Engineer: The target is an AlpA family phage regulatory protein from Xanthomonadales, and the binder is an antibody Fv, numbered sequentially along each chain.

Target: MSAAQNIPWEHRAIGAEEVGQILGLAPRTVLETVACRPDFPIRLTMRPATWVAGEVVEWRDRNRAGLPKGRKR

Starting design: VH: QVQLVQSGAEVKKPGASVKVSCKASGYTFLRGFSHWVRQAPGQGLEWMGRIYPSIGETKYAPRLQDRVTMTRDTSTSTVYMELSSLRSEDTAVYYCARDLRPARSSMQYWGQGTTVTVSS VL: DVVMTQSPLSLPVTLGQPASISCKSSQSLVYIGGLNFLNWFQQRPGQSPRRLIYEGSNRDSGVPDRFSGSGSGTDFTLKISRVEAEDVGVYYCMQHLFWPYTFGQGTRLEIK

How does it sit?

Analyst: The heavy chain covers target W9 and E10 and the helix bearing E55, V57, E58 and D61. The light chain meets target N6 to P8, H11 to A13, and L44. All structures and outcomes here come from computational prediction, not from an assay.

Engineer: Is heavy-chain Y52→H with I55→R favourable or unfavourable?

Analyst: The tyrosine rests against target V57 and hydrogen-bonds to D61; the isoleucine has no lasting contact. The pair looks neutral in the prediction, so the start remains the working design. Histidine only grazes target E58, and arginine lies near the like-charged target R60. A new hydrogen bond from the heavy-chain G32 backbone to target E58 may compensate.

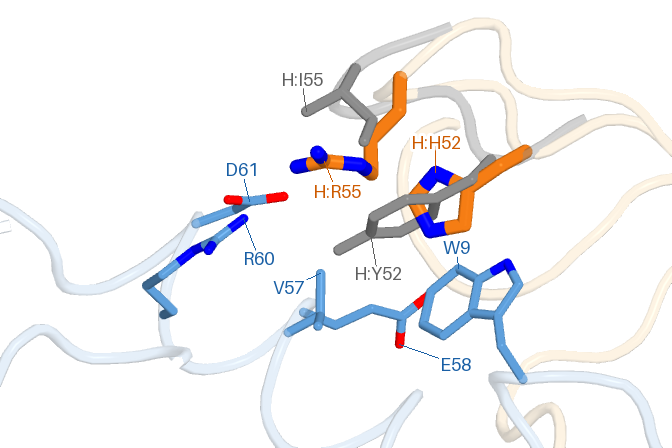
Heavy-chain Y52→H and I55→R, old side chains gray and new ones orange, with target V57, E58, R60 and D61 in blue. These views use one predicted model apiece and draw its polar contacts as dashes; the text follows the consensus of the predictions, so the two can differ.

Engineer: True or false: heavy-chain E57→Y would outperform the working design.

Analyst: The glutamate lies against target W9 and hydrogen-bonds to it. False, it is predicted to underperform. The mutant has no reliable placement, so losing that bond is only a plausible cause.

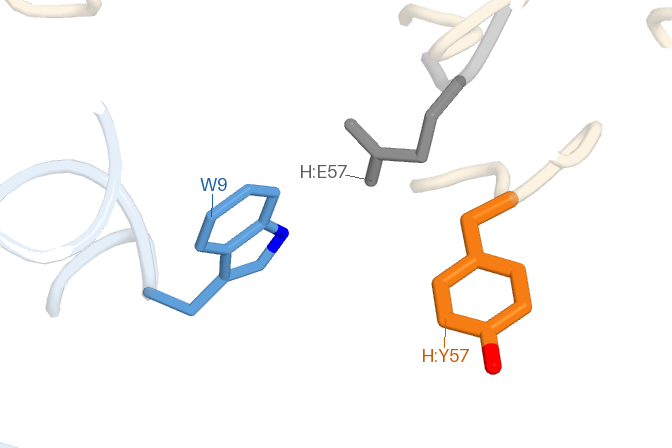
Heavy-chain E57→Y beside target W9.

Engineer: Is a mutant combining heavy-chain L30→W and E57→W with light-chain Y31→E predicted to be stronger or weaker?

Analyst: The leucine touches target L67 and the glutamate target W9. The tyrosine contacts target I7, R12 and A13, bonding to the A13 backbone. Weaker, by prediction. Its binding mode is uncertain, and no single mutation can be blamed.

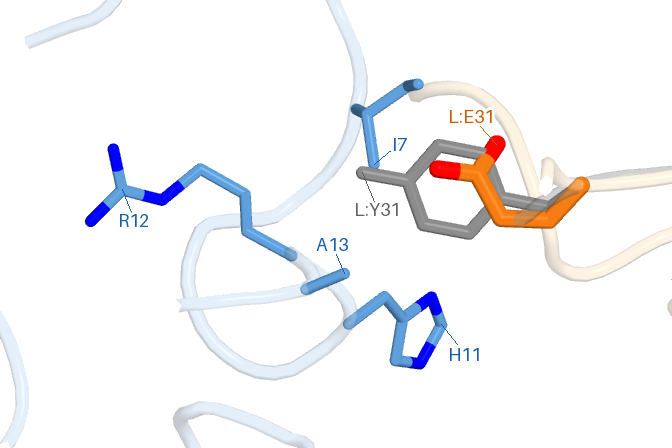
Light-chain Y31→E, overlaid on the earlier pose, with target I7, H11, R12 and A13.

Engineer: Is light-chain G33→R expected to bind worse?

Analyst: The glycine just brushes target L44 and T45. No, it is predicted to bind better, and becomes the working design. Arginine lies along target L44, hydrogen-bonds to the I42 backbone and forms a salt bridge with E55, probably using surface that glycine cannot reach. The pose also shifts: heavy-chain R101 pairs with target E58 and heavy-chain Y52 bonds to target R60, while heavy-chain S54 loses its bond to target D61.

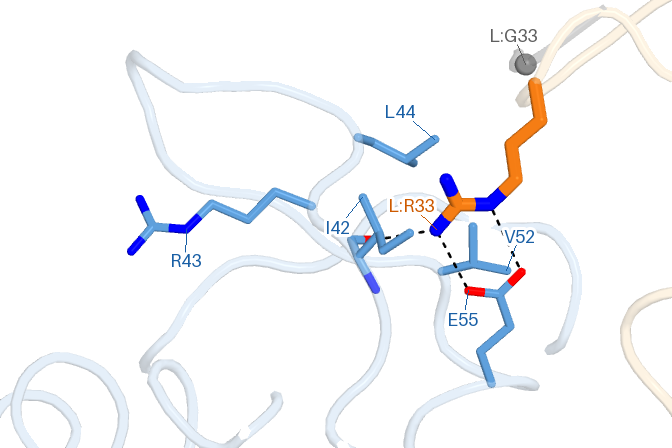
Light-chain G33→R with target I42, L44 and E55, the old binder overlaid on the new pose.

Engineer: Summarise the consequence of heavy-chain R50→T with light-chain L97→F and F98→M.

Analyst: The arginine forms a salt bridge with target E10, the leucine skims target N6 to P8 and H11, and the phenylalanine meets target I7. Predicted binding is greatly reduced. No dependable pose emerges; the missing salt bridge is one suspect among three changes.

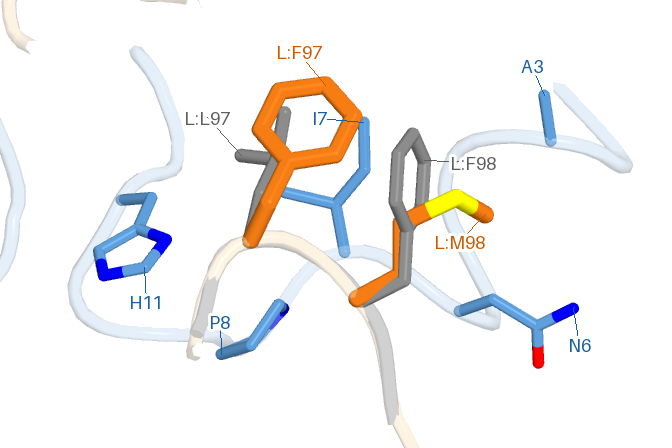
Light-chain L97→F and F98→M near target N6, I7, P8 and H11.

Engineer: Are heavy-chain L30→A and R31→A with light-chain I32→P favourable?

Analyst: The leucine grazes target D61, the arginine contacts target R62, and the isoleucine covers target R12, A13, L44 and V52. Unfavourable, as modelled. Neither alanine holds a contact and proline keeps only target L44, so reduced packing is the likely cost.

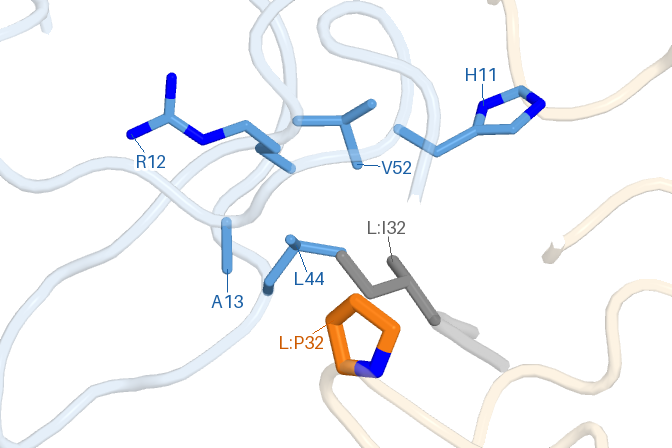
Light-chain I32→P with target R12, A13, L44 and V52.

Engineer: True or false: heavy-chain P102→I with light-chain L97→S would beat the working design.

Analyst: Both old residues make only glancing contacts, proline with target E10, H11, G54 and E58, leucine around target I7. False, a tie is predicted, and neither mutation is kept. Isoleucine settles against target W9, G54, V57 and E58, its backbone bonding to E58, while serine stays peripheral. Losses elsewhere, including the bond from light-chain R33 to target I42, may cancel the gain.

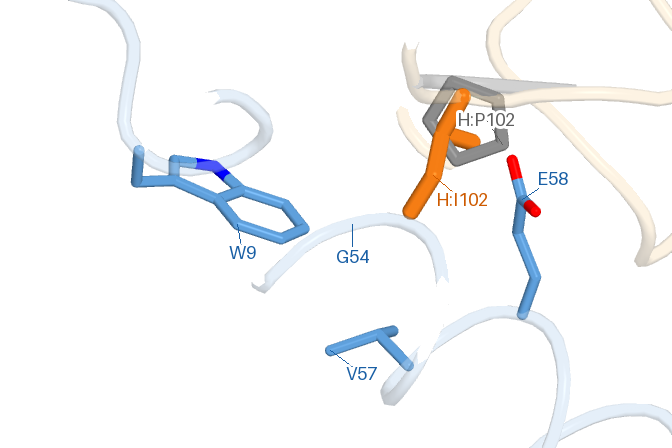
Heavy-chain P102→I among target W9, G54, V57 and E58.

Engineer: Are light-chain I32→L, R33→L and Y101→F predicted to make a stronger or weaker binder?

Analyst: The isoleucine covers the patch around target L44, the arginine bonds to target I42 and E55, and the tyrosine bonds to target E10. Neither: it is computed to be about on par, so the working design stays. Both leucines touch target L44, and phenylalanine meets target P8. Nonpolar packing may be replacing the lost polar bonds.

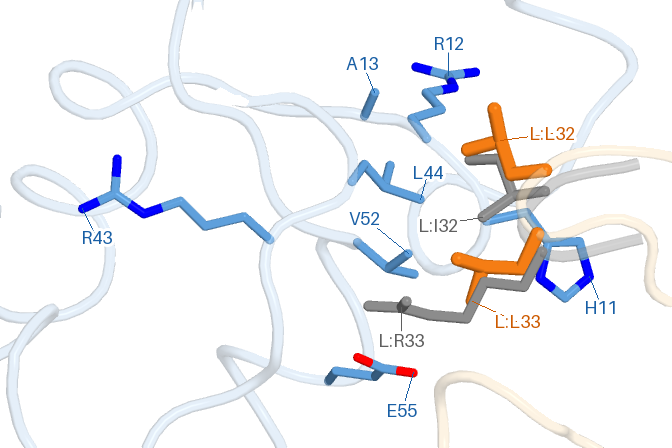
Light-chain I32→L and R33→L with target R12, A13, L44, V52 and E55.

Engineer: Is the mutant with heavy-chain F33→Y and P102→G and light-chain R33→N predicted to bind worse?

Analyst: The phenylalanine sits on target W9 and E10, the proline makes light contact nearby, and the arginine engages target I42, L44 and E55. Yes, far worse in the prediction. Without a trustworthy pose, the contacts cannot tell us why.

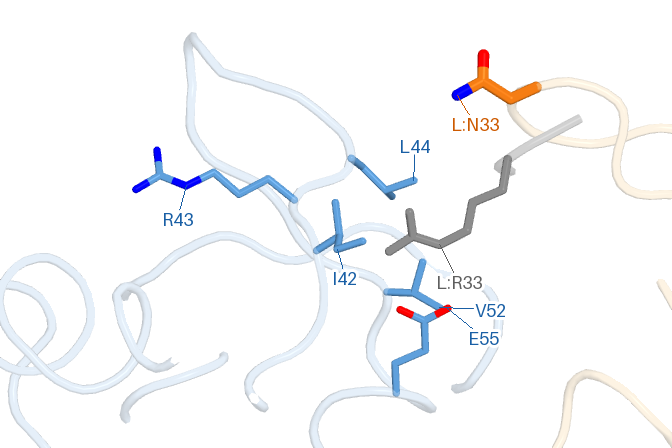
Light-chain R33→N, overlaid on the earlier pose, with target I42, L44 and E55.

Engineer: What do heavy-chain I55→T and light-chain R33→D do to predicted binding?

Analyst: The isoleucine has no stable partner, while the arginine bonds to target I42 and E55. Reduced binding is predicted. Threonine also lacks a partner, and aspartate retains only the target L44 contact. A negative charge near target E55 probably hurts, and the salt bridge from heavy-chain R101 to target E58 disappears too.

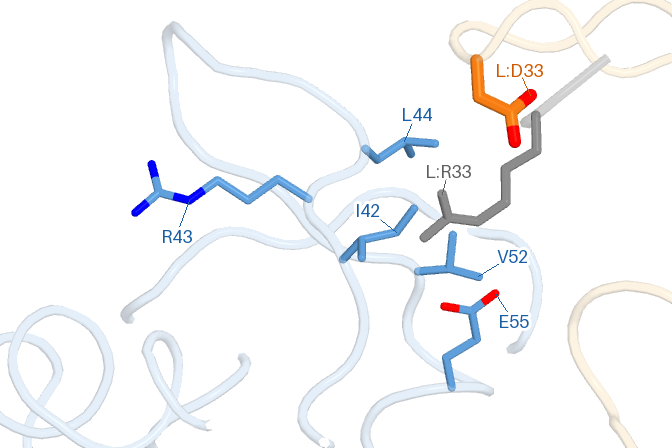
Light-chain R33→D near target I42, L44 and E55.

Engineer: Is heavy-chain E57→D with light-chain Y31→I favourable or unfavourable?

Analyst: In this pose the glutamate only brushes target W9, and the tyrosine leans on target I7 and H11. Strongly unfavourable, by prediction. The mutant cannot be placed with confidence; perhaps the shorter side chains fail to reach their partners.

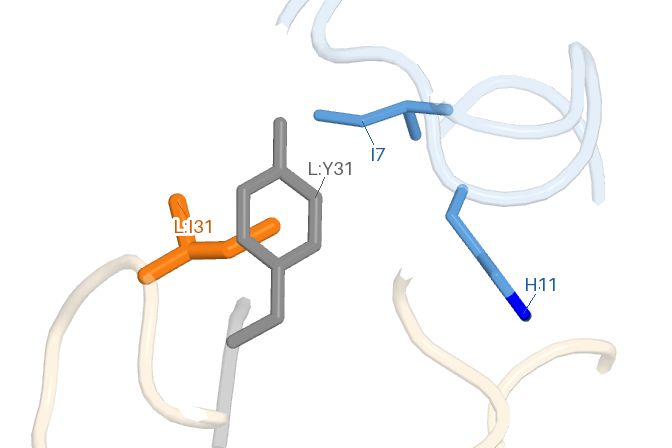
Light-chain Y31→I beside target I7 and H11.

Engineer: True or false: light-chain L97→Y would outperform the working design.

Analyst: The leucine skims target N6, I7, P8 and H11. False, it is expected to underperform. Tyrosine does press against target I7 and H11, but light-chain Y31 loses those same contacts. The new ring seems to displace a useful neighbour.

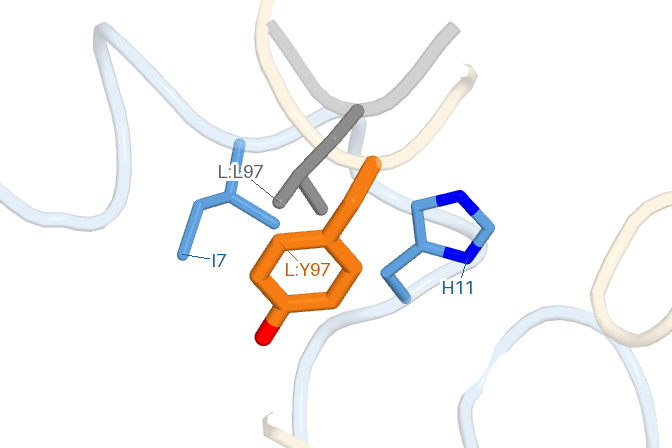
Light-chain L97→Y beside target I7 and H11.

Engineer: Is heavy-chain P102→V with light-chain H96→S predicted to be stronger or weaker?

Analyst: The proline grazes target E10, H11, G54 and E58, and the histidine's backbone bonds to target H11. Stronger, as modelled, and both mutations join the working design. Serine keeps that backbone bond. Valine nestles against target W9, G54, V57 and E58, and its backbone and that of heavy-chain A103 bond to target E58. Replacing proline frees a backbone NH, which may help. But isoleucine makes similar contacts in a mutant that only ties, so valine cannot take sole credit.

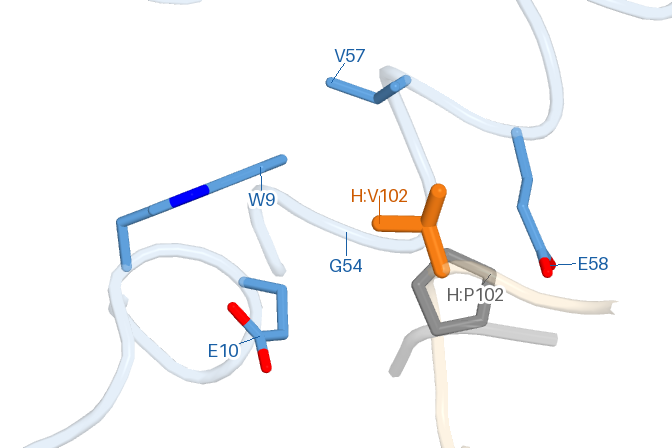
Heavy-chain P102→V among target W9, G54, V57 and E58.

Engineer: Is heavy-chain S54→Q with light-chain I32→L and Y101→F expected to bind worse?

Analyst: The serine hardly reaches target R64, the isoleucine now contacts target H11, L44 and V52, and the tyrosine rests on target P8. No, better binding is predicted, and all three are carried forward. Glutamine hydrogen-bonds to target R60 and D61, while the light-chain replacements keep their predecessors' contacts. Glutamine's longer reach is a plausible explanation, though it is not tested alone.

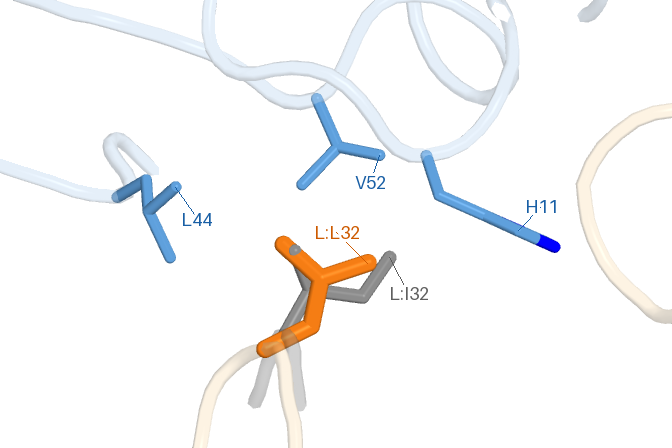
Light-chain I32→L with target H11, L44 and V52.

Engineer: Summarise the effect of heavy-chain F33→Y with R101→K.

Analyst: The phenylalanine covers target W9 and E10, and the arginine lies against target E58 in a salt bridge. Predicted binding is reduced. Tyrosine gains a hydrogen bond to target E10 but leaves W9, and lysine touches target E58 without the bridge. Heavy-chain Y52 and E57 also lose their hold on target W9, so one new bond apparently cannot repay the losses.

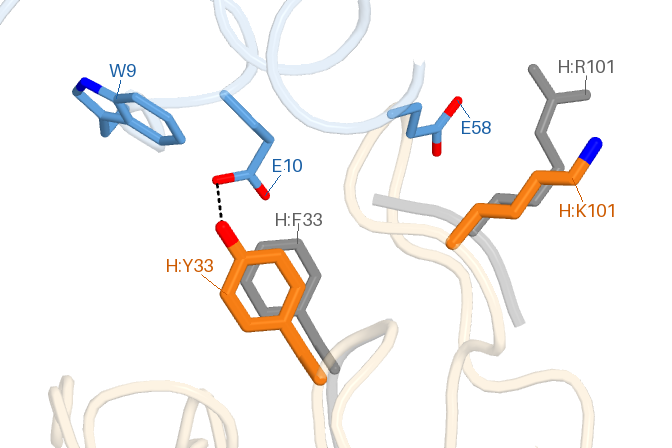
Heavy-chain F33→Y and R101→K with target W9, E10 and E58.

Engineer: Is heavy-chain Q54→L with light-chain F101→K favourable?

Analyst: The glutamine bonds to target R60 and D61, and the phenylalanine sits on target P8. Unfavourable, in the prediction. Leucine's side chain cannot make those bonds, and lysine finds no lasting contact. Either loss could account for it.

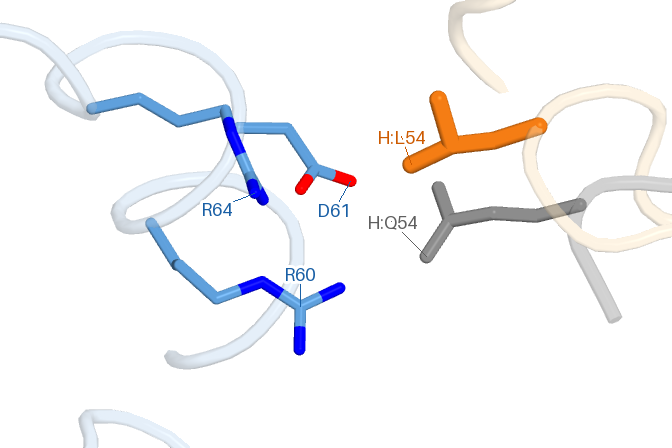
Heavy-chain Q54→L near target R60, D61 and R64.

Engineer: True or false: heavy-chain F33→R with light-chain L32→S would beat the working design.

Analyst: The phenylalanine lies on target W9 and E10, and the leucine on target H11, L44 and V52. False, it is predicted to fall far short. No reliable pose results, possibly because two hydrophobic contact residues turn polar at once.

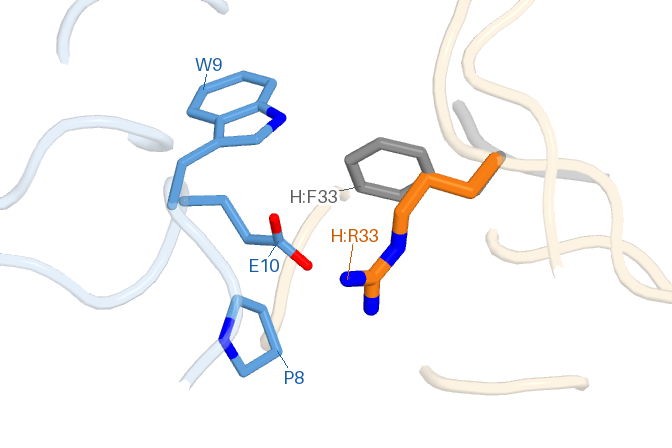
Heavy-chain F33→R, overlaid on the earlier pose, with target P8, W9 and E10.

Engineer: Which design comes out best overall?

Analyst: The one carrying heavy-chain S54→Q and P102→V with light-chain I32→L, G33→R, H96→S and Y101→F. Its predicted binding is far better than the start's, with moderate confidence in the modelled interface.

Final design: VH: QVQLVQSGAEVKKPGASVKVSCKASGYTFLRGFSHWVRQAPGQGLEWMGRIYPQIGETKYAPRLQDRVTMTRDTSTSTVYMELSSLRSEDTAVYYCARDLRVARSSMQYWGQGTTVTVSS VL: DVVMTQSPLSLPVTLGQPASISCKSSQSLVYLRGLNFLNWFQQRPGQSPRRLIYEGSNRDSGVPDRFSGSGSGTDFTLKISRVEAEDVGVYYCMQSLFWPFTFGQGTRLEIK

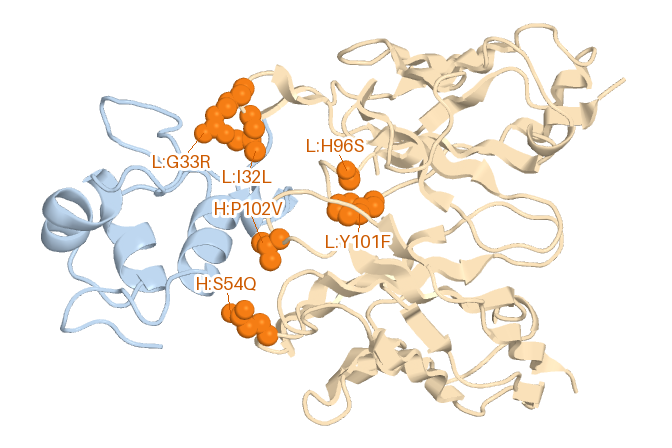
The final complex, target pale blue and binder pale orange, with side chains that differ from the start as orange spheres.

Engineer: So what does this target want from a binder?

Analyst: On the heavy chain, the predictions favour phenylalanine at 33 and valine at 102 against target W9, with glutamate at 57 bonding to it. They favour arginines at heavy-chain 50 and 101 opposite target E10 and E58, and glutamine at heavy-chain 54 reaching target R60 and D61.

On the light chain, they favour aromatics at 31, 37, 98, 99 and 101 around target N6 to P8 and H11, and leucine or isoleucine at 32 against target L44 and V52. The clearest single gain is arginine at light-chain 33, facing target L44 and E55, although leucine ties there in one combination.

They argue against acidic charge near target E55, an aromatic at light-chain 97 that competes with its neighbour, and replacing heavy-chain F33, heavy-chain E57 or light-chain Y31. Most of these preferences come from combined mutations, so the share belonging to each position remains an inference.